# Reshaping a Minibinder Surface Against a Rop Family Protein

The target is the Rop family plasmid primer RNA-binding protein from Enterobacteriaceae.

Target sequence: MTRQESAALNMAKFIRAQTLLLLERLEQMDLDEAAGCCEHLHYQAEALYAMLNAQIGEENACKSVNGCAIQCAAVRRGRGVGA

Starting binder, 94 residues: SRREREKRRFERRIRILLQRFALLLYERGVEAVVSEEDVLRLAAEAARRYPPSRLEEAAIFAANSLADRLGLSGRNRRIADEAIEEVAEAARRQ

Backbone model:
Amino acid sequence: MTRQESAALNMAKFIRAQTLLLLERLEQMDLDEAAGCCEHLHYQAEALYAMLNAQIGEENACKSVNGCAIQCAAVRRGRGVGA
Amino acid sequence: SRREREKRRFERRIRILLQRFALLLYERGVEAVVSEEDVLRLAAEAARRYPPSRLEEAAIFAANSLADRLGLSGRNRRIADEAIEEVAEAARRQ
Repeated sequence: MTRQESAALNMAKFIRAQTLLLLERLEQMDLDEAAGCCEHLHYQAEALYAMLNAQIGEENACKSVNGCAIQCAAVRRGRGVGA
Repeated sequence: SRREREKRRFERRIRILLQRFALLLYERGVEAVVSEEDVLRLAAEAARRYPPSRLEEAAIFAANSLADRLGLSGRNRRIADEAIEEVAEAARRQ
């Protein structure tokens, strides 16, 4: 994993944590509309982290396998099992 | 109505506590995928079972239900149980 990839993942983790903290505060302040907006933002931050983590993970796994012969076979698994 | 607003607010508080629980699991090394749908469903179920005056009990119920749905056992379940205690304390302060 590159330094840029690691930094992006860490930033996404931070944003996820901060949006939850903000949501908790807005609810405590009884700011209903802002809390609703922030809850949506937090779900988007969760989705962003999951997407980023998956995309970086796939890229690194492919590079690690050197040509991904096993992964290519798994993609075509309808042929590999029944024979 | 005032009753409807109170119910929606109660349900949101449960969702927030459940989202806190999920983040605690992640921070403590429990690999688990927690979907928005799960949070919504479990918070709604807890809100049907408990009155707004019992937020702590509702949050504990929702968090335990999530841990069960995730299939947590052994060390991961012990981590979840500790996180549930923290969520329960947070609920008491509200």

Every structure and every effect described here is computed, by predicting the complex and judging its interface, and none is measured.

## 1. Arg12 to Ala

The first mutant carries one replacement in the binder's first helix, Arg12 to Ala. Computed binding goes down sharply, and the starting design stays the best so far. Arg12 forms salt bridges with the target's Glu27, Asp32 and Glu39 and lies against its Ala35. With Ala12 the prediction settles on no reliable placement, so new contacts cannot be read. The likely reason is charge: alanine has none to offer three acidic partners.

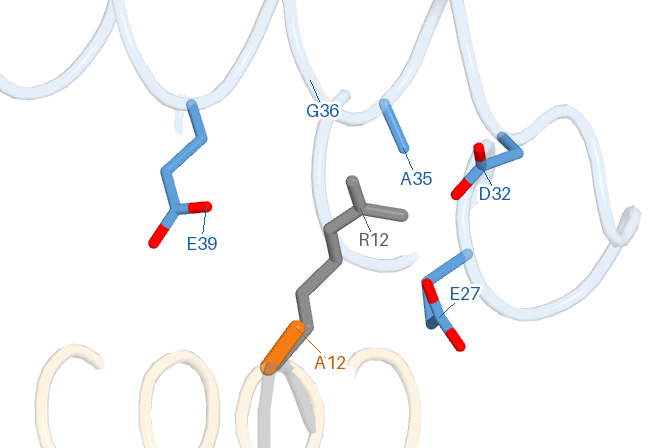
Arg12 to Ala, with the variant laid onto the earlier design's pose: old side chain gray, new one orange, and target residues Glu27, Asp32, Ala35, Gly36 and Glu39 blue. Throughout, dashed lines are the polar contacts of just the one model drawn; the text counts only contacts that most of the models share.

## 2. Glu36 to Leu

Glu36, in the binder's second helix, is replaced by Leu. The mutant is predicted to weaken binding, by a plain margin, and is not carried forward. Glu36 rests against the target's Tyr43, and so does Leu36, although the binder shifts on the target. The contacts therefore do not explain the loss. The missing negative charge is one candidate, but no charged partner for it is seen.

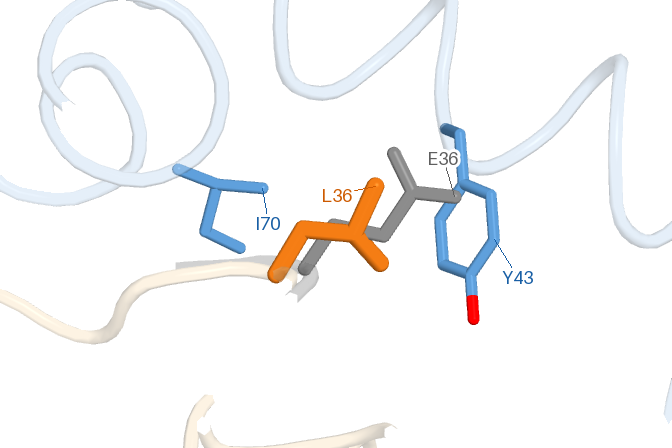
Glu36 to Leu, with the old binder laid onto the new pose, near target residues Tyr43 and Ile70.

## 3. Arg20 to Met

This replacement, Arg20 to Met, falls in the first helix. It is predicted to be strongly deleterious, so the starting design remains the reference. Arg20 pairs with the target's Glu24 and lies along its Leu20. Met20 holds no steady contact with the target, and the whole binder takes up a different pose. Methionine is long but uncharged, so the lost attraction to Glu24 probably matters.

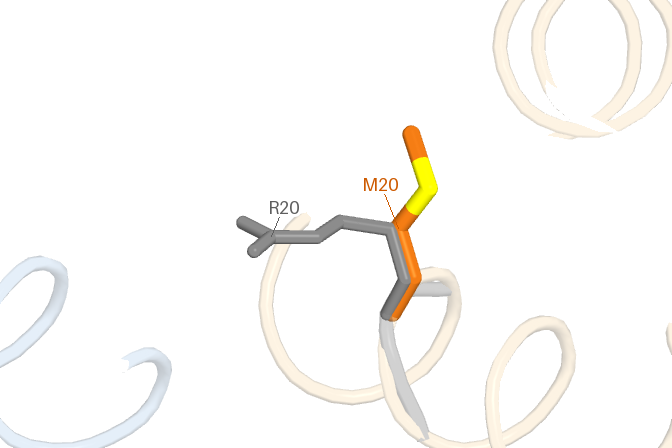
Arg20 to Met, with the old binder laid onto the new pose; no target residue is close enough to be drawn.

## 4. Arg15 to Phe

Arg15, also in the first helix, becomes Phe. Predicted affinity decreases by a large margin, and the mutant is set aside. The original arginine makes a salt bridge with the target's Glu39. No trustworthy placement emerges for Phe15, so its contacts stay unknown. An aromatic ring cannot replace a positive charge facing an acid, which probably accounts for at least part of the loss.

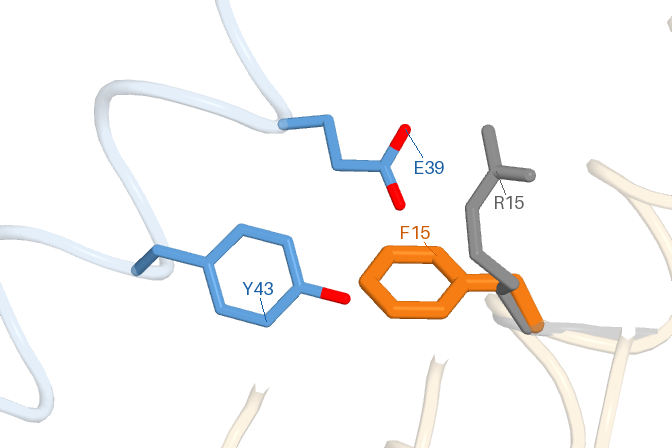
Arg15 to Phe, with the variant laid onto the earlier design's pose, near target residues Glu39 and Tyr43.

## 5. Val39 to Trp

In the second helix, Val39 is replaced by Trp. The mutant is predicted to strengthen binding by a plain margin, and it becomes the best design so far. Val39 hardly reaches the target's Tyr43, whereas Trp39 lies firmly against it. Contacts shift elsewhere too: the binder's Arg8 gains a salt bridge with the target's Asp32, and Gln19 now touches Leu20 and His42, while Arg20, Leu23 and Tyr26 each lose a packing contact. The larger nonpolar surface of tryptophan is a reasonable explanation for the gain.

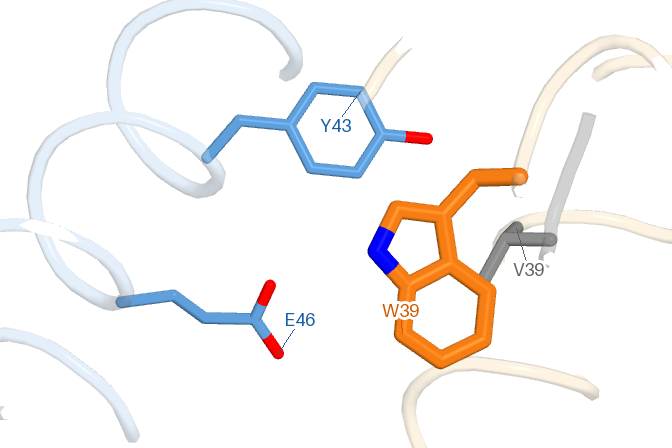
Val39 to Trp, near target residues Tyr43 and Glu46.

## 6. Leu23 to Phe with Glu36 to Gln

Two replacements are made together on the Trp39 design: Leu23 to Phe in the first helix and Glu36 to Gln in the second. The pair is predicted to be very harmful, and the Trp39 design stands. Leu23 packs against the target's Arg16 and Leu20; Phe23 keeps Leu20 but exchanges Arg16 for Ala17. Gln36 still touches Tyr43, and the binder's Arg15 loses its packing on Glu39. Nothing here separates the two edits.

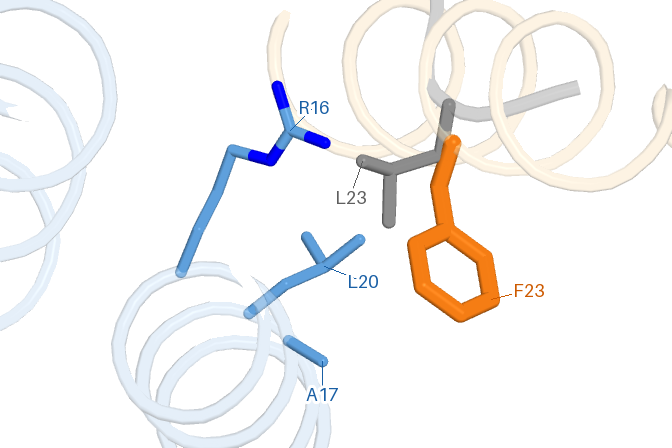
Leu23 to Phe, near target residues Arg16, Ala17 and Leu20.

## 7. Glu36 to Ile

Glu36 is replaced again, this time by Ile and with Trp39 in place. Computed binding drops a long way, leaving the best design so far unchanged. Ile36 keeps the contact with the target's Tyr43, but the binder's Arg8 loses its salt bridge with Asp32 and Arg15 its packing on Glu39. As with Leu36, an uncharged side chain does worse although it still touches Tyr43. The lost charge may be disturbing the surroundings, but the contacts do not prove it.

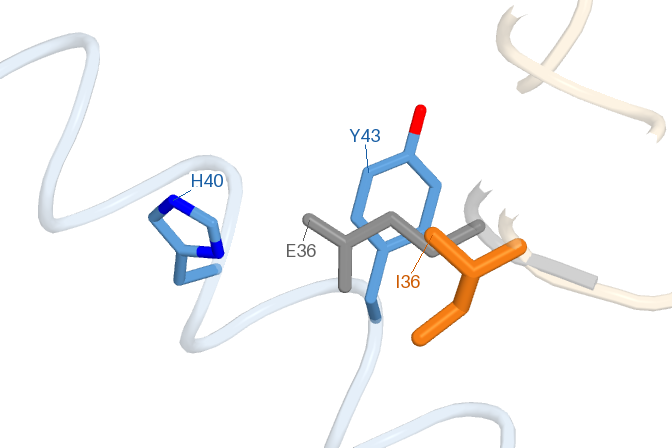
Glu36 to Ile, near target residues His40 and Tyr43.

## 8. Ile16 to Val

Ile16, in the first helix, is trimmed to Val. This is predicted to be harmful, by a plain rather than a large margin, and Ile16 is retained. Isoleucine packs on the target's Leu23, Glu24 and Glu27; valine keeps the first two and loses Glu27. The binder's Arg20 and Leu23 each gain a packing contact, while Arg8 loses its link to Asp32. The smaller side chain probably leaves this part of the surface less well covered.

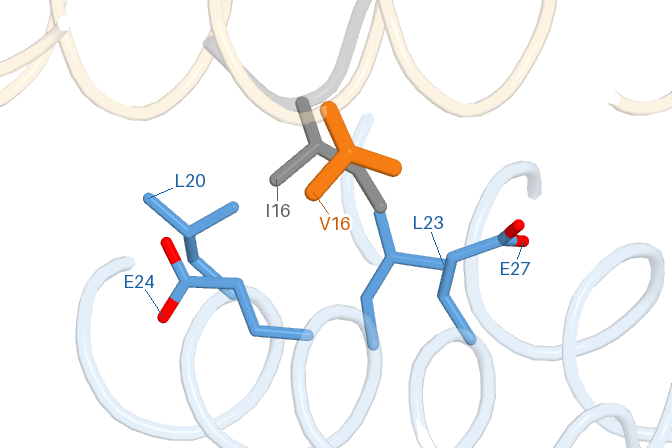
Ile16 to Val, near target residues Leu20, Leu23, Glu24 and Glu27.

## 9. Arg15 to Lys with Trp39 to Tyr

This mutant combines Arg15 to Lys with Trp39 to Tyr. Predicted affinity decreases greatly, and neither replacement is kept. Beforehand, Arg15 pairs with the target's Glu39 and Trp39 covers its Tyr43. Afterward the prediction gives no dependable pose. Lysine keeps the positive charge and tyrosine stays aromatic, so those features alone are evidently not enough for this pair. Which edit does the damage remains open.

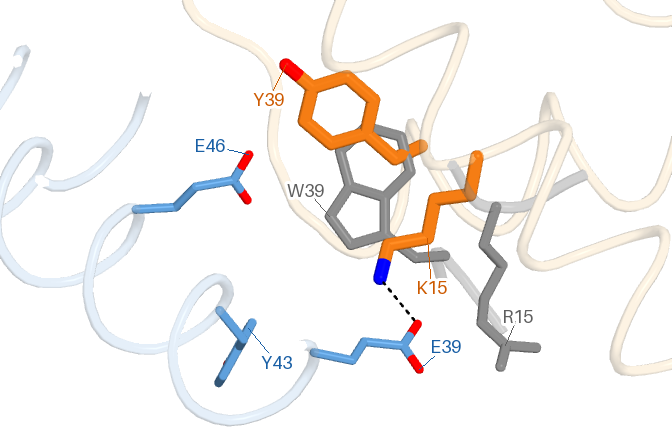
Arg15 to Lys with Trp39 to Tyr, near target residues Glu39, Tyr43 and Glu46.

## 10. Leu23 to Phe

Leu23 to Phe now appears by itself. It is predicted to be strongly deleterious, and Leu23 stays in the best design so far. Phe23 again trades the target's Arg16 for Ala17 while holding Leu20. Around it, the binder's Arg8 loses Asp32, Arg15 loses its packing on Glu39, and Gln19 loses Leu20. The bulkier ring may crowd its present neighbors. This replacement is thus enough to cause a large predicted loss without Gln36, whose own effect stays unresolved.

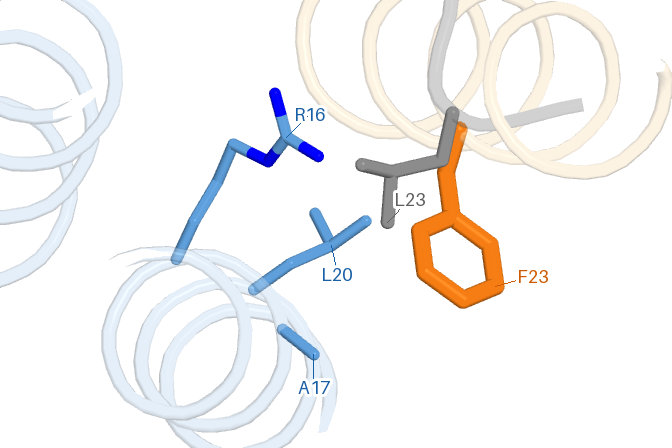
Leu23 to Phe, near target residues Arg16, Ala17 and Leu20.

## 11. Gln19 to Arg with Tyr26 to Pro

Both replacements lie in the first helix: Gln19 to Arg and Tyr26 to Pro. Together they are predicted to weaken binding plainly, and the design is not adopted. Arg19 looks productive, keeping the target's Leu20 and His42 while adding Tyr43 and a salt bridge with Glu46. Pro26, however, loses Tyr26's packing on Arg16 and its hydrogen bond to Glu46. Proline also tends to disrupt helices, which may outweigh the gains, though the edits are not tested apart.

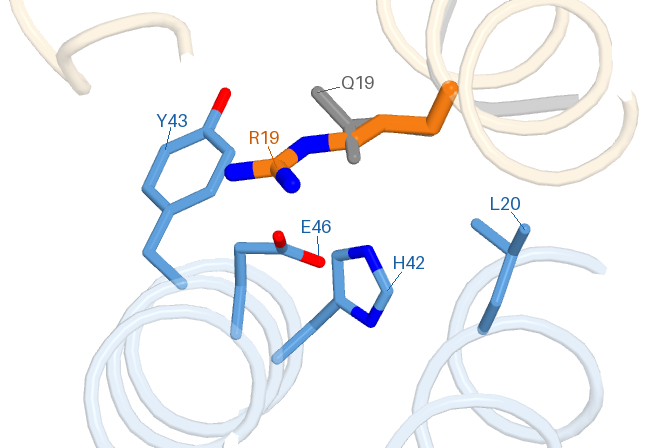
Gln19 to Arg, near target residues Leu20, His42, Tyr43 and Glu46.

## 12. Gln19 to Asn

Gln19 is shortened to Asn. Computed binding goes down by a wide margin, so Gln19 remains. Glutamine packs on the target's Leu20 and His42 and hydrogen-bonds to His42. Asn19 instead meets Tyr43 and hydrogen-bonds to Glu46, in a different overall pose. The side chain is still polar but shorter, so reach is a plausible cause.

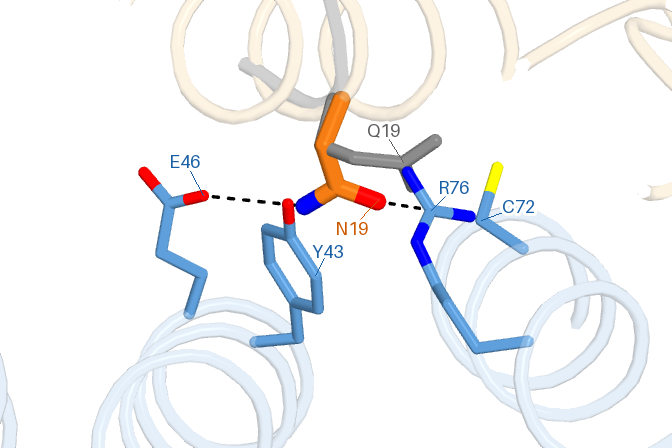
Gln19 to Asn, with the old binder laid onto the new pose, near target residues Tyr43, Glu46, Cys72 and Arg76.

## 13. Arg20 to Ile with Leu23 to Arg

Here charge and greasiness move along the first helix: Arg20 becomes Ile and Leu23 becomes Arg. The double mutant is predicted to be very harmful and goes no further. Ile20 cannot keep the salt bridge with the target's Glu24, and Arg23 only grazes Ala17 where Leu23 packs on Arg16 and Leu20. The pose shifts, and the binder's Tyr26 loses its hydrogen bond to Glu46. A mismatch of charge and polarity at both positions would fit, but their shares cannot be divided.

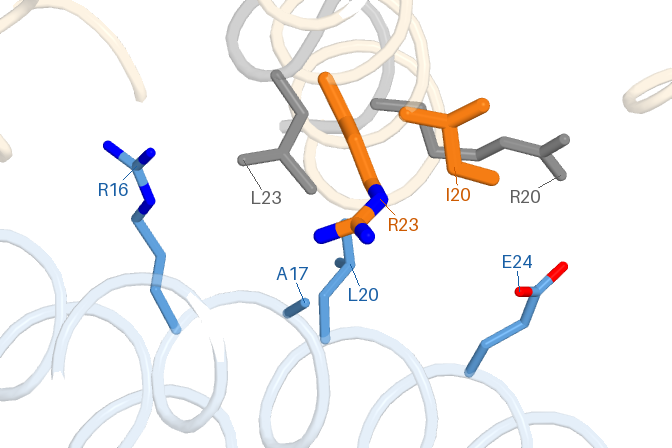
Arg20 to Ile with Leu23 to Arg, near target residues Arg16, Ala17, Leu20 and Glu24.

## 14. Trp39 to Ile with Ala58 to Pro

Trp39 is replaced by Ile, together with Ala58 to Pro in the third helix. The combination is predicted to be neutral, and the Trp39 design is kept. Ile39 makes only slight contact with the target's Tyr43, and position 58 has no steady contact either way. Meanwhile the binder's Gln19 exchanges contacts with Leu20 and His42 for a hydrogen bond to Glu39, Arg20 gains Leu20, and Leu23 gains Ala17. These gains may offset the weaker cover over Tyr43.

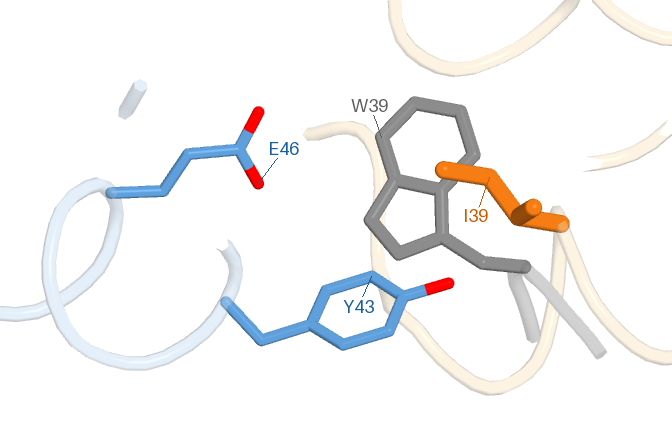
Trp39 to Ile, near target residues Tyr43 and Glu46.

## 15. Gln19 to Leu with Leu23 to Phe

Two first-helix replacements are paired: Gln19 to Leu and Leu23 to Phe. This mutant is predicted to be beneficial by a plain margin and becomes the best design so far. Leu19 gives up the hydrogen bond to the target's His42 but packs on Leu20, His42 and Tyr43. Phe23 packs on Ala17 and Leu20, just as it does alone. The pose shifts, and Arg8 loses Asp32. Nonpolar Leu19 may be the better neighbor for Phe23, though Leu19 is never tested by itself.

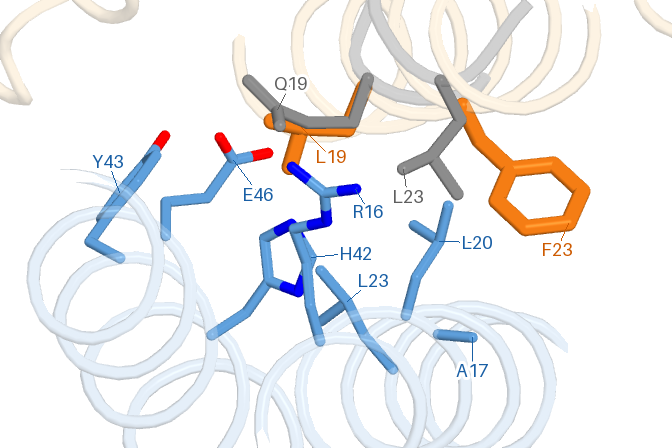
Gln19 to Leu with Leu23 to Phe, near target residues Arg16, Ala17, Leu20, Leu23, His42, Tyr43 and Glu46.

## 16. Arg69 to Asn

Arg69, in the third helix, is replaced by Asn. The change is predicted to be harmless, with no real difference from the best design so far, which keeps Arg69. Neither side chain makes steady contact with the target, which fits the flat result.

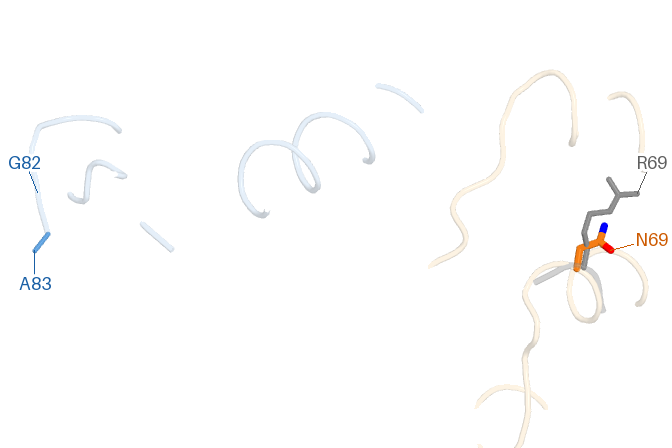
Arg69 to Asn, near target residues Gly82 and Ala83.

## The best design overall

The best design is the one carrying Trp39, Leu19 and Phe23. Its computed binding is far better than the starting binder's, and its predicted interface is confident.

Best binder: SRREREKRRFERRIRILLLRFAFLLYERGVEAVVSEEDWLRLAAEAARRYPPSRLEEAAIFAANSLADRLGLSGRNRRIADEAIEEVAEAARRQ

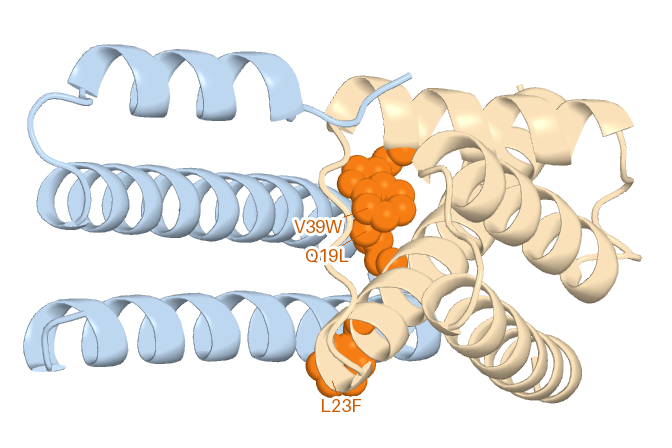
The whole complex, with the target pale blue, the binder pale orange, and the side chains that differ from the start shown as orange spheres.

## What this target wants from a binder

The predictions favor a first helix that lines up positive charge against the target's acids. Arg12 faces Asp32 and Glu39, Arg15 faces Glu39, and Arg20 faces Glu24; uncharged replacements at these positions fare much worse, though one at position 20 comes with a second edit. Arg9 also pairs with Glu27 and Asp30, but is untested. Lysine at 15 is unproven, having been tried only alongside Tyr39.

Between the charges, the predictions favor nonpolar side chains that fill space: Ile16 over Val, and Leu19 with Phe23 as a pair. Phe23 beside Gln19 is best avoided, as is Asn19, while Arg23 looks poor in the one combination tried. Tyr26 is worth keeping, with the caution that Pro26 is seen only with Arg19.

On the second helix, Glu36 is favored over Leu or Ile for reasons the contacts leave unclear. At 39, Trp beats Val against Tyr43, but Ile does about as well when paired with Pro58. Position 69, away from steady contact, seems free to vary.